# Nanobody mutants against a PemK/MazF family toxin

The starting design is a nanobody whose three binding loops (CDRs) rest against a PemK/MazF family toxin from Bacillaceae, part of a type II toxin-antitoxin system. Every structure here is computed, and every verdict on binding is a prediction from the modelled interface rather than a measurement.

Target: MKPGDIYNVDFPFKPPFPPDGNNSKKRPALIIAISPDGTALALMVKITGSAPTLKYPNRIEIVHWSQANLDKESYAEIDTEEQFDLKEANTYRGTLNPLDFNNILSEYIKLKSRTRHTRRPAR

Starting nanobody: QVQLVESGGGLVQPGGSLRLSCAASRSTLIIIIMGWYRQAPGKERESVASHFIDGGTNYADSVKGRFTISRDNAKNTVYLQMNSLKPEDTAVYYCTTEGSLSDEESWGQGTQVTVSS

Predicted complex (target, then binder):
Amino acid sequence: MKPGDIYNVDFPFKPPFPPDGNNSKKRPALIIAISPDGTALALMVKITGSAPTLKYPNRIEIVHWSQANLDKESYAEIDTEEQFDLKEANTYRGTLNPLDFNNILSEYIKLKSRTRHTRRPAR
Amino acid sequence: QVQLVESGGGLVQPGGSLRLSCAASRSTLIIIIMGWYRQAPGKERESVASHFIDGGTNYADSVKGRFTISRDNAKNTVYLQMNSLKPEDTAVYYCTTEGSLSDEESWGQGTQVTVSS
Repeated sequence: MKPGDIYNVDFPFKPPFPPDGNNSKKRPALIIAISPDGTALALMVKITGSAPTLKYPNRIEIVHWSQANLDKESYAEIDTEEQFDLKEANTYRGTLNPLDFNNILSEYIKLKSRTRHTRRPAR
Repeated sequence: QVQLVESGGGLVQPGGSLRLSCAASRSTLIIIIMGWYRQAPGKERESVASHFIDGGTNYADSVKGRFTISRDNAKNTVYLQMNSLKPEDTAVYYCTTEGSLSDEESWGQGTQVTVSS
């Protein structure tokens, strides 16, 4: 697992589990960083046939989605962060083309920088 | 919660140098942005330097070419090398971090830098 990889990651819905079967849904997530302590930071990936809209300015296109083993037009949601432990059983899906990854990471950092600037220290 | 400990401040003559350090406590949180703000008496806090998780940096125009920010990810530590110090650099310098989750901005207690003859 490395930055630029896409994994199918469980969101544990915790107990008691639904009686009708699957306790979780696997969701595609783009790995953007890994801590020394074995925690991964990821962004949600949306696999959708819909064109990007101005209503979702935080969806960044994955131009080379087929090279990343995605089924169709896909987007990274740079405002939808996920963390998980690397010890969790997660399934590798694909790896982004470096141009897509660098673009998404740059847009993510820009978003975090804007929110940091507007969040004034309380004291 | 991330705990930040600054060190390396002090009194220095104009043209001198100081190296500030800021250690983040051990944490499972991924720190996206580490940086330095400063506040002089009677002034608002201003951003001095930032270090991003991709290795990118940003500097205030007033310090560019004189200050260098660096990061040791293995130690969760950021450094500010301050060269060619001027009296107008006199301020309390605060270490800051922006984490991977929405409420991860953290601030240190501050370290005083005084540039005077």

Numbering runs sequentially along each chain, not by an antibody scheme. In CDR1, Ile30 lies on target strand residues Ala33, Ile34, Ser35, Ala40 and Leu41. The binder's Ile32, Ile33, Phe52, Ile53 and Asp54 line a target helix bearing Leu105, Tyr108, Ile109 and Lys112. CDR3 stretches from the target's Glu81 and Gln83 to its Arg116 and Arg119. Each mutant is built on and compared with the template, the best design so far. Swaps always refer to the binder.

Mutant 1. I33L, D54G and D103H make the modelled interaction much weaker, and no reliable pose emerges. In the template, Ile33 touches target Lys112 and Arg116, Asp54 rests on the helix, and Asp103 forms a salt bridge with target Arg119. Any of the swaps could be responsible.

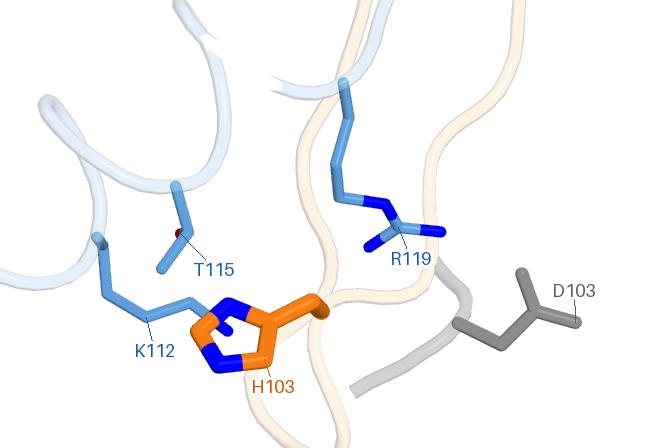
D103H overlaid on the earlier pose near target Lys112, Thr115 and Arg119, with the old side chain gray, the new one orange and the target blue. In every panel, a dashed line is a polar contact in that particular model; some don't hold up in repeat predictions, and the text doesn't count them.

Mutant 2. F52L with E98W sharply weakens the predicted interaction and leaves the pose uncertain. The pair removes an aromatic ring from target Ile109 and puts a bulky one where Glu98 meets target Lys112 and Arg119. Their effects cannot be separated.

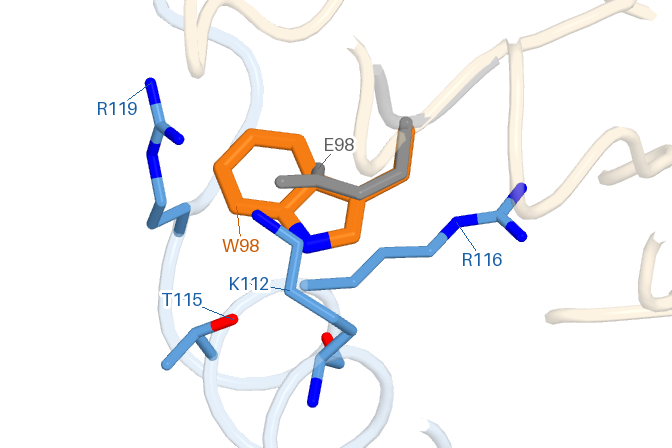
E98W overlaid on the earlier pose, with target Lys112, Arg116 and Arg119.

Mutant 3. I30Y alone makes the modelled interaction far weaker. Ile30 nestles against a largely nonpolar patch on the target strands, and with tyrosine there is no dependable pose. The ring is probably too large for the spot.

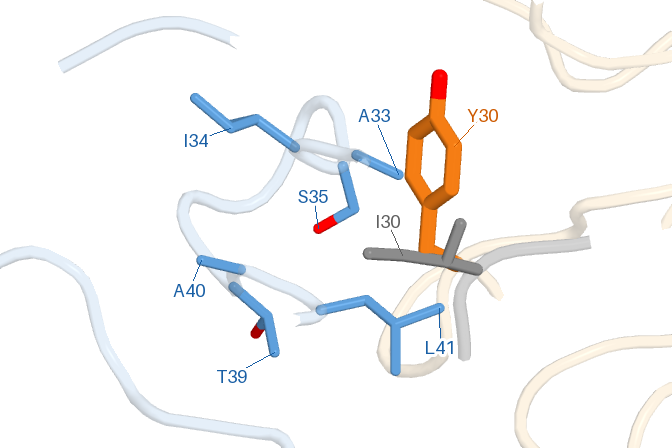
I30Y beside target Ala33, Ile34, Ser35, Ala40 and Leu41.

Mutant 4. With S50E, D54Q and S100H, the computed interaction is much weaker and the placement unclear. All three enlarge a side chain: Ser50 grazes target Arg116, Asp54 lies on the helix, and Ser100 touches target Leu41 while hydrogen-bonding to Gln83. Crowding is plausible, though its source is unresolved.

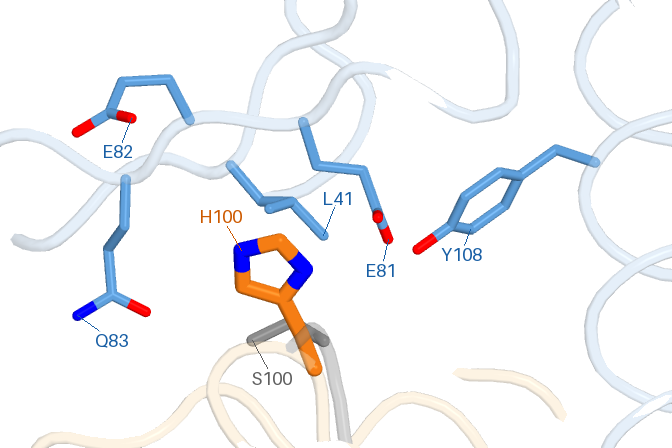
S100H beside target Leu41, Glu81 and Gln83.

Mutant 5. G35Q leaves the modelled interaction about the same. Where glycine only brushes target Arg116, the CDR1 glutamine hydrogen-bonds to it. However, binder Ile33 loses its contact with Arg116 and Glu98 its salt bridge to Arg119, so gains and losses may cancel.

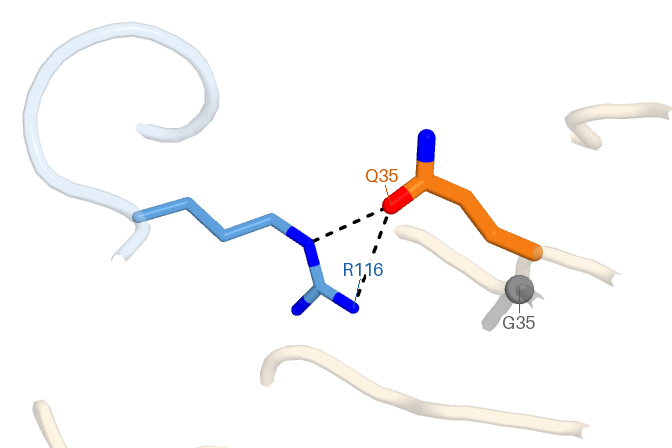
G35Q next to target Arg116.

Mutant 6. Combining I30R and E98L weakens the predicted interaction, with no trustworthy pose. Arginine brings a long, charged chain to the nonpolar strand patch, while leucine cannot keep the salt bridge to target Arg119. Neither swap is isolated.

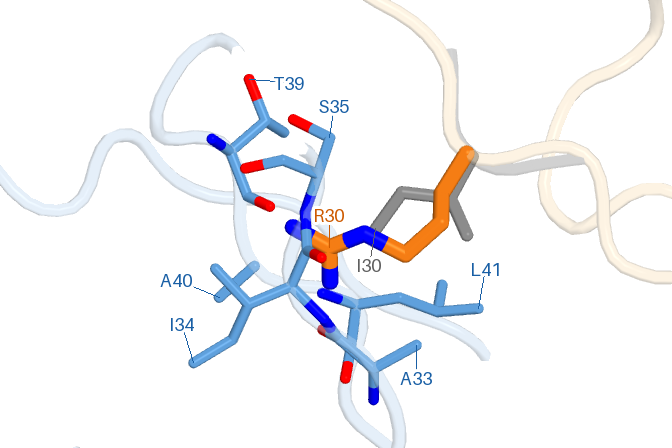
I30R overlaid on the earlier pose, with target Ala33, Ser35 and Leu41.

Mutant 7. E104R makes the modelled interaction stronger and is carried into the template. Glu104, in CDR3, scarcely reaches target Arg119, and the arginine has no lasting target contact. The contacts do not explain the gain.

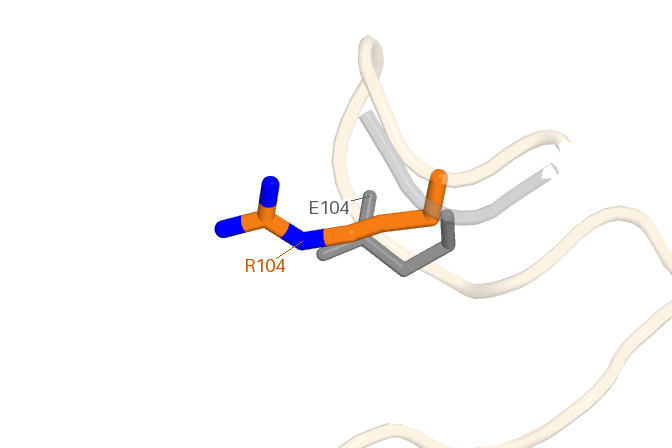
E104R, with no target residue close enough to be drawn.

Mutant 8. After F52L, D54N and E98D, the computed interaction is far weaker and the pose unsettled. Phe52 and Asp54 both lie on target Ile109 in the template, while Glu98 now rests against Lys112 and Arg116. The shorter side chains at 52 and 98 may reach less well, but no single swap can be blamed.

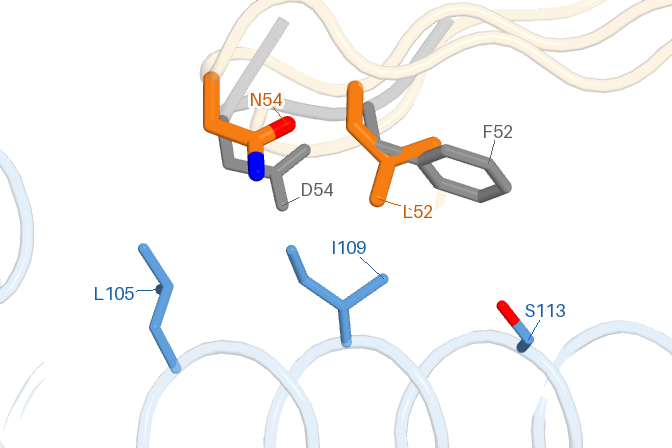
D54N and F52L overlaid on the earlier pose, with target Leu105, Ile109 and Ser113.

Mutant 9. S100T greatly weakens the modelled interaction. Threonine still touches target Leu41 and Gln83 but lacks serine's hydrogen bond to the latter, and new contacts elsewhere do not compensate. The added methyl group suggests a problem of fit: branching so near the backbone may be awkward here.

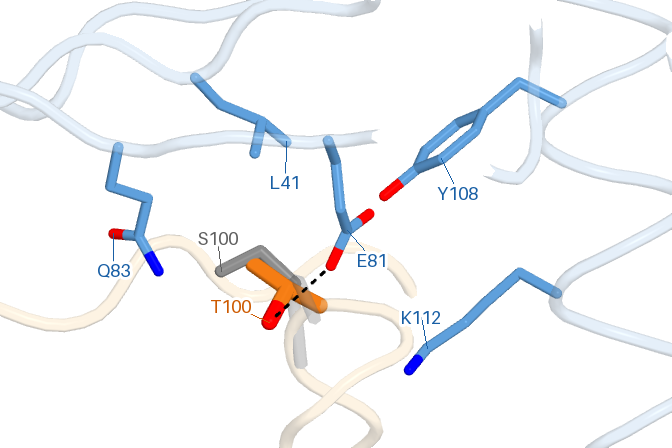
S100T among target Leu41, Gln83 and Tyr108.

Mutant 10. S50E plus S100N gives a weaker predicted interaction. Glu50 adds a salt bridge to target Arg116 and a hydrogen bond to His117, and Asn100 keeps serine's contacts. Yet binder Glu98 leaves Arg116, and Gly99 loses its backbone hydrogen bond to Lys112. The larger residues may be displacing CDR3.

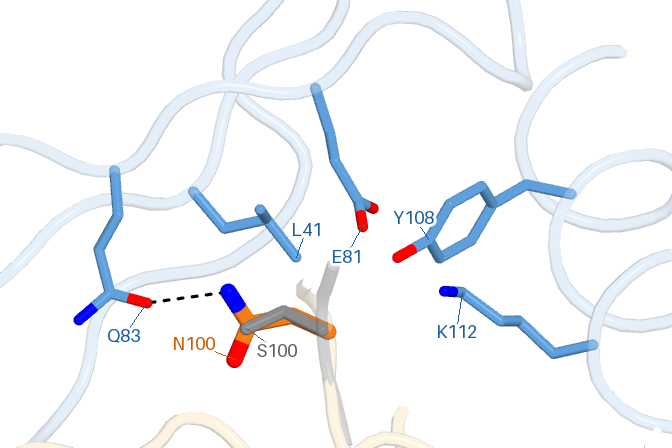
S100N among target Leu41, Gln83 and Tyr108.

Mutant 11. On its own, E98L makes the modelled interaction much weaker. Glu98 lies against target Lys112 and Arg116, whereas the leucine version finds no convincing pose. In this template, with glycine next door, the loop apparently does not accommodate the swap.

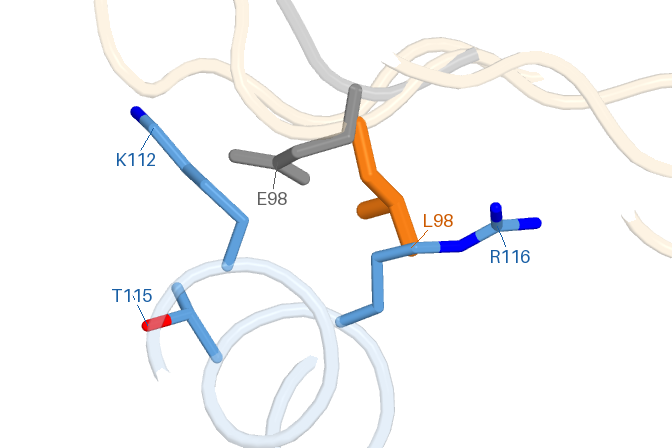
E98L overlaid on the earlier pose, with target Lys112, Thr115 and Arg116.

Mutant 12. The computed interaction becomes far weaker with G99D. The backbone hydrogen bond to target Lys112 survives, but binder Leu101 loses its own to Glu81. Although an acid might seem suited to this basic region, its size or charge may distort the loop.

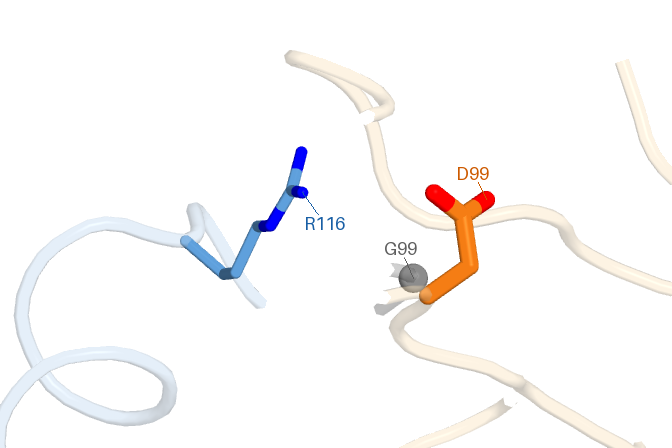
G99D near target Arg116.

Mutant 13. S100I and D103E weaken the modelled interaction considerably, and the pose becomes unreliable. Isoleucine puts a branched chain beside target Leu41, while glutamate lengthens the acid that pairs with Arg119. The result echoes S100T, though either swap could contribute.

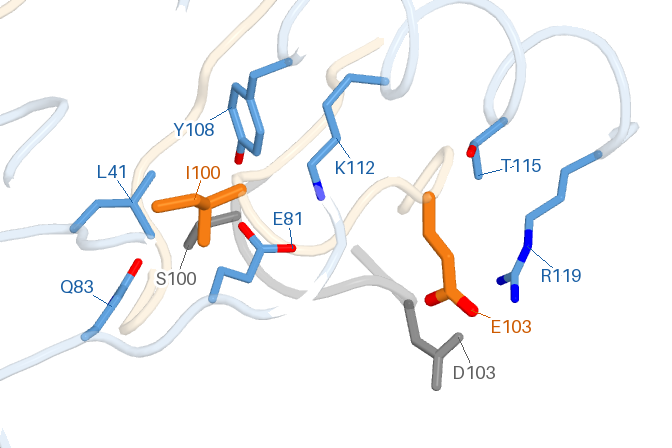
S100I and D103E overlaid on the earlier pose, with target Leu41, Gln83 and Arg119.

Mutant 14. E98L together with G99A strengthens the predicted interaction, and both join the template. Leu98 lies against target Lys112 and Arg116, presumably along their hydrocarbon stems, while Ala99 only grazes Lys112 where glycine made a backbone hydrogen bond. Comparison with mutant 11 shows that alanine makes the difference when leucine is present. It may stiffen the loop into a shape that suits its neighbor.

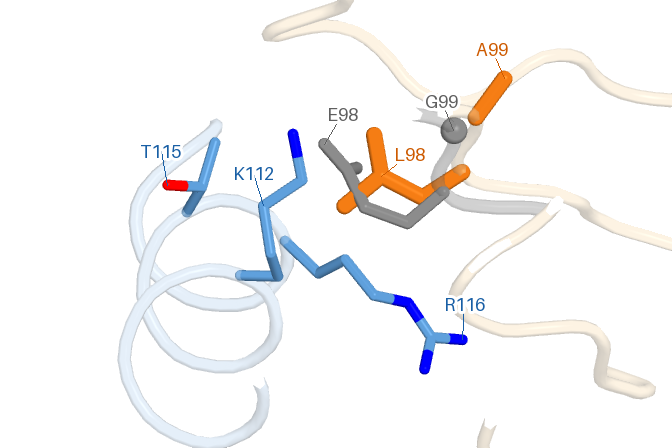
E98L and G99A beside target Lys112, Thr115 and Arg116.

Mutant 15. L29R and D54N leave the modelled interaction essentially unchanged, so the template stays. Arg29, like leucine, just brushes target Gln83, and Asn54 covers Leu105 and Ile109 as aspartate does. Binder Ala99 gains a backbone hydrogen bond to Lys112, with no evident net benefit.

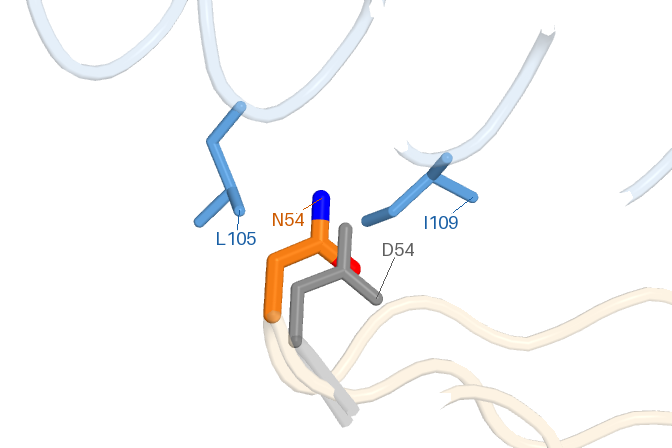
D54N against target Leu105 and Ile109.

Mutant 16. With L29R, D54N and S100A, the modelled interaction gets stronger, and all three are carried forward. Arg29 now settles against target Gln83, Asn54 keeps the helix contacts, and Ala100 stays on Leu41 while giving up the hydrogen bond to Gln83. Only S100A separates this from mutant 15, so it earns the credit in this background. Small size seems to matter more here than a hydroxyl group.

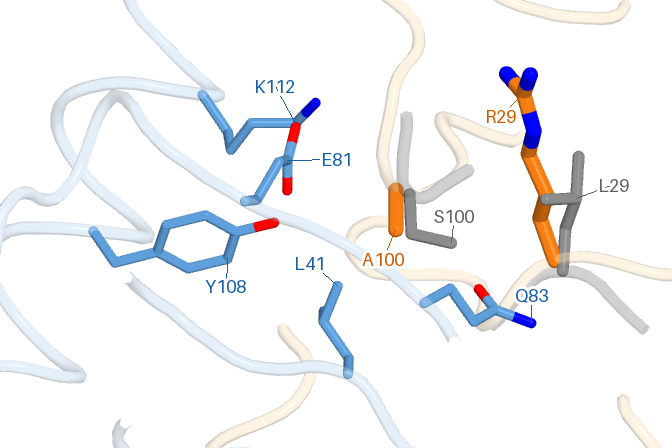
S100A and L29R, with target Leu41, Glu81 and Gln83.

Mutant 17. I53V and L98E yield a weaker computed interaction. Val53 still reaches target Ile109, and Glu98 keeps leucine's contacts while adding a salt bridge to Lys112. Further contacts appear elsewhere, so the tally of interactions is a poor guide. Reduced nonpolar surface at either position could be the cost.

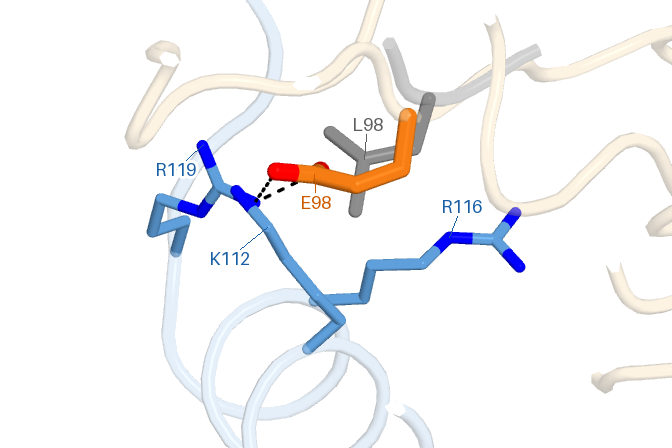
L98E beside target Lys112, Arg116 and Arg119.

Mutant 18. I30T makes the modelled interaction weaker. Threonine adds side-chain hydrogen bonds to target Ser35 and Gln83 and stays on Leu41, but no longer covers Ala33, Ile34 or Ala40. The patch evidently favors nonpolar filling over these polar bonds.

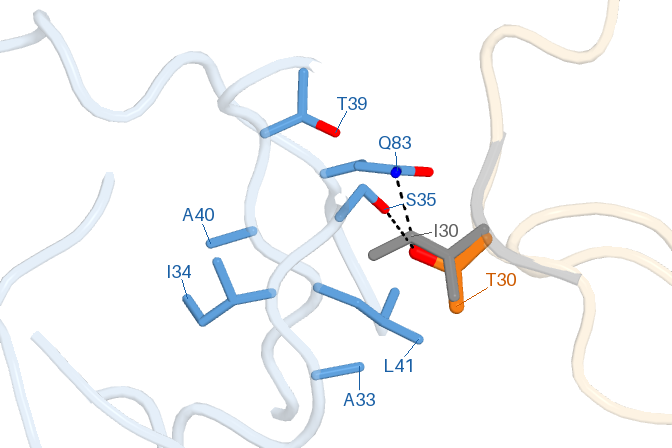
I30T beside target Ala33, Ser35, Leu41 and Gln83.

Mutant 19. R104Y barely changes the predicted interaction and is not kept. Tyrosine lies against target His117, which arginine only skims. Since such different residues perform alike, the earlier gain here may have come from removing glutamate.

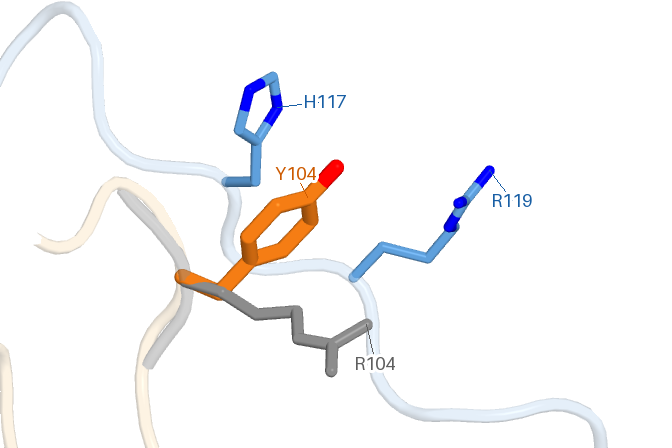
R104Y near target His117 and Arg119.

The best design overall is mutant 16, carrying L29R, D54N, E98L, G99A, S100A and E104R. Its pose is confidently modelled, and its predicted interaction is far stronger than the starting design's.

Final nanobody: QVQLVESGGGLVQPGGSLRLSCAASRSTRIIIIMGWYRQAPGKERESVASHFINGGTNYADSVKGRFTISRDNAKNTVYLQMNSLKPEDTAVYYCTTLAALSDRESWGQGTQVTVSS

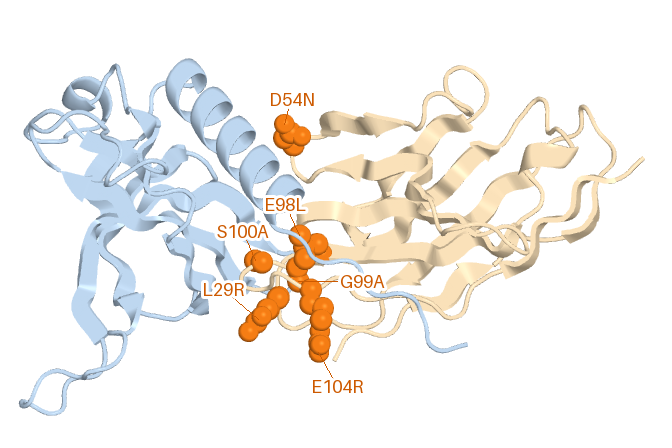
The final complex, with the target pale blue, the binder pale orange and the side chains that differ from the start as orange spheres.

For this target, the predictions favor a medium-sized nonpolar side chain at binder position 30, with isoleucine covering the strand patch around target Ala33 and Leu41. Along the target helix, they favor keeping binder Ile32, Ile33, Phe52 and Ile53, although none was changed alone. Position 54 accepts aspartate or asparagine.

In CDR3, they favor Leu98 against target Lys112 and Arg116, provided Ala99 accompanies it, and a small Ala100 against Leu41. Polar contacts complete the modelled interface: the binder backbone bonds to target Glu81, Gln83, Lys112 and His117, and binder Glu105 forms a salt bridge with Arg116. Position 104 does better with arginine or tyrosine than with glutamate.

The predictions argue against bulky or polar residues at 30, aspartate at 99 and anything larger than serine at 100. They also caution against chasing extra hydrogen bonds and salt bridges at the expense of a close nonpolar fit.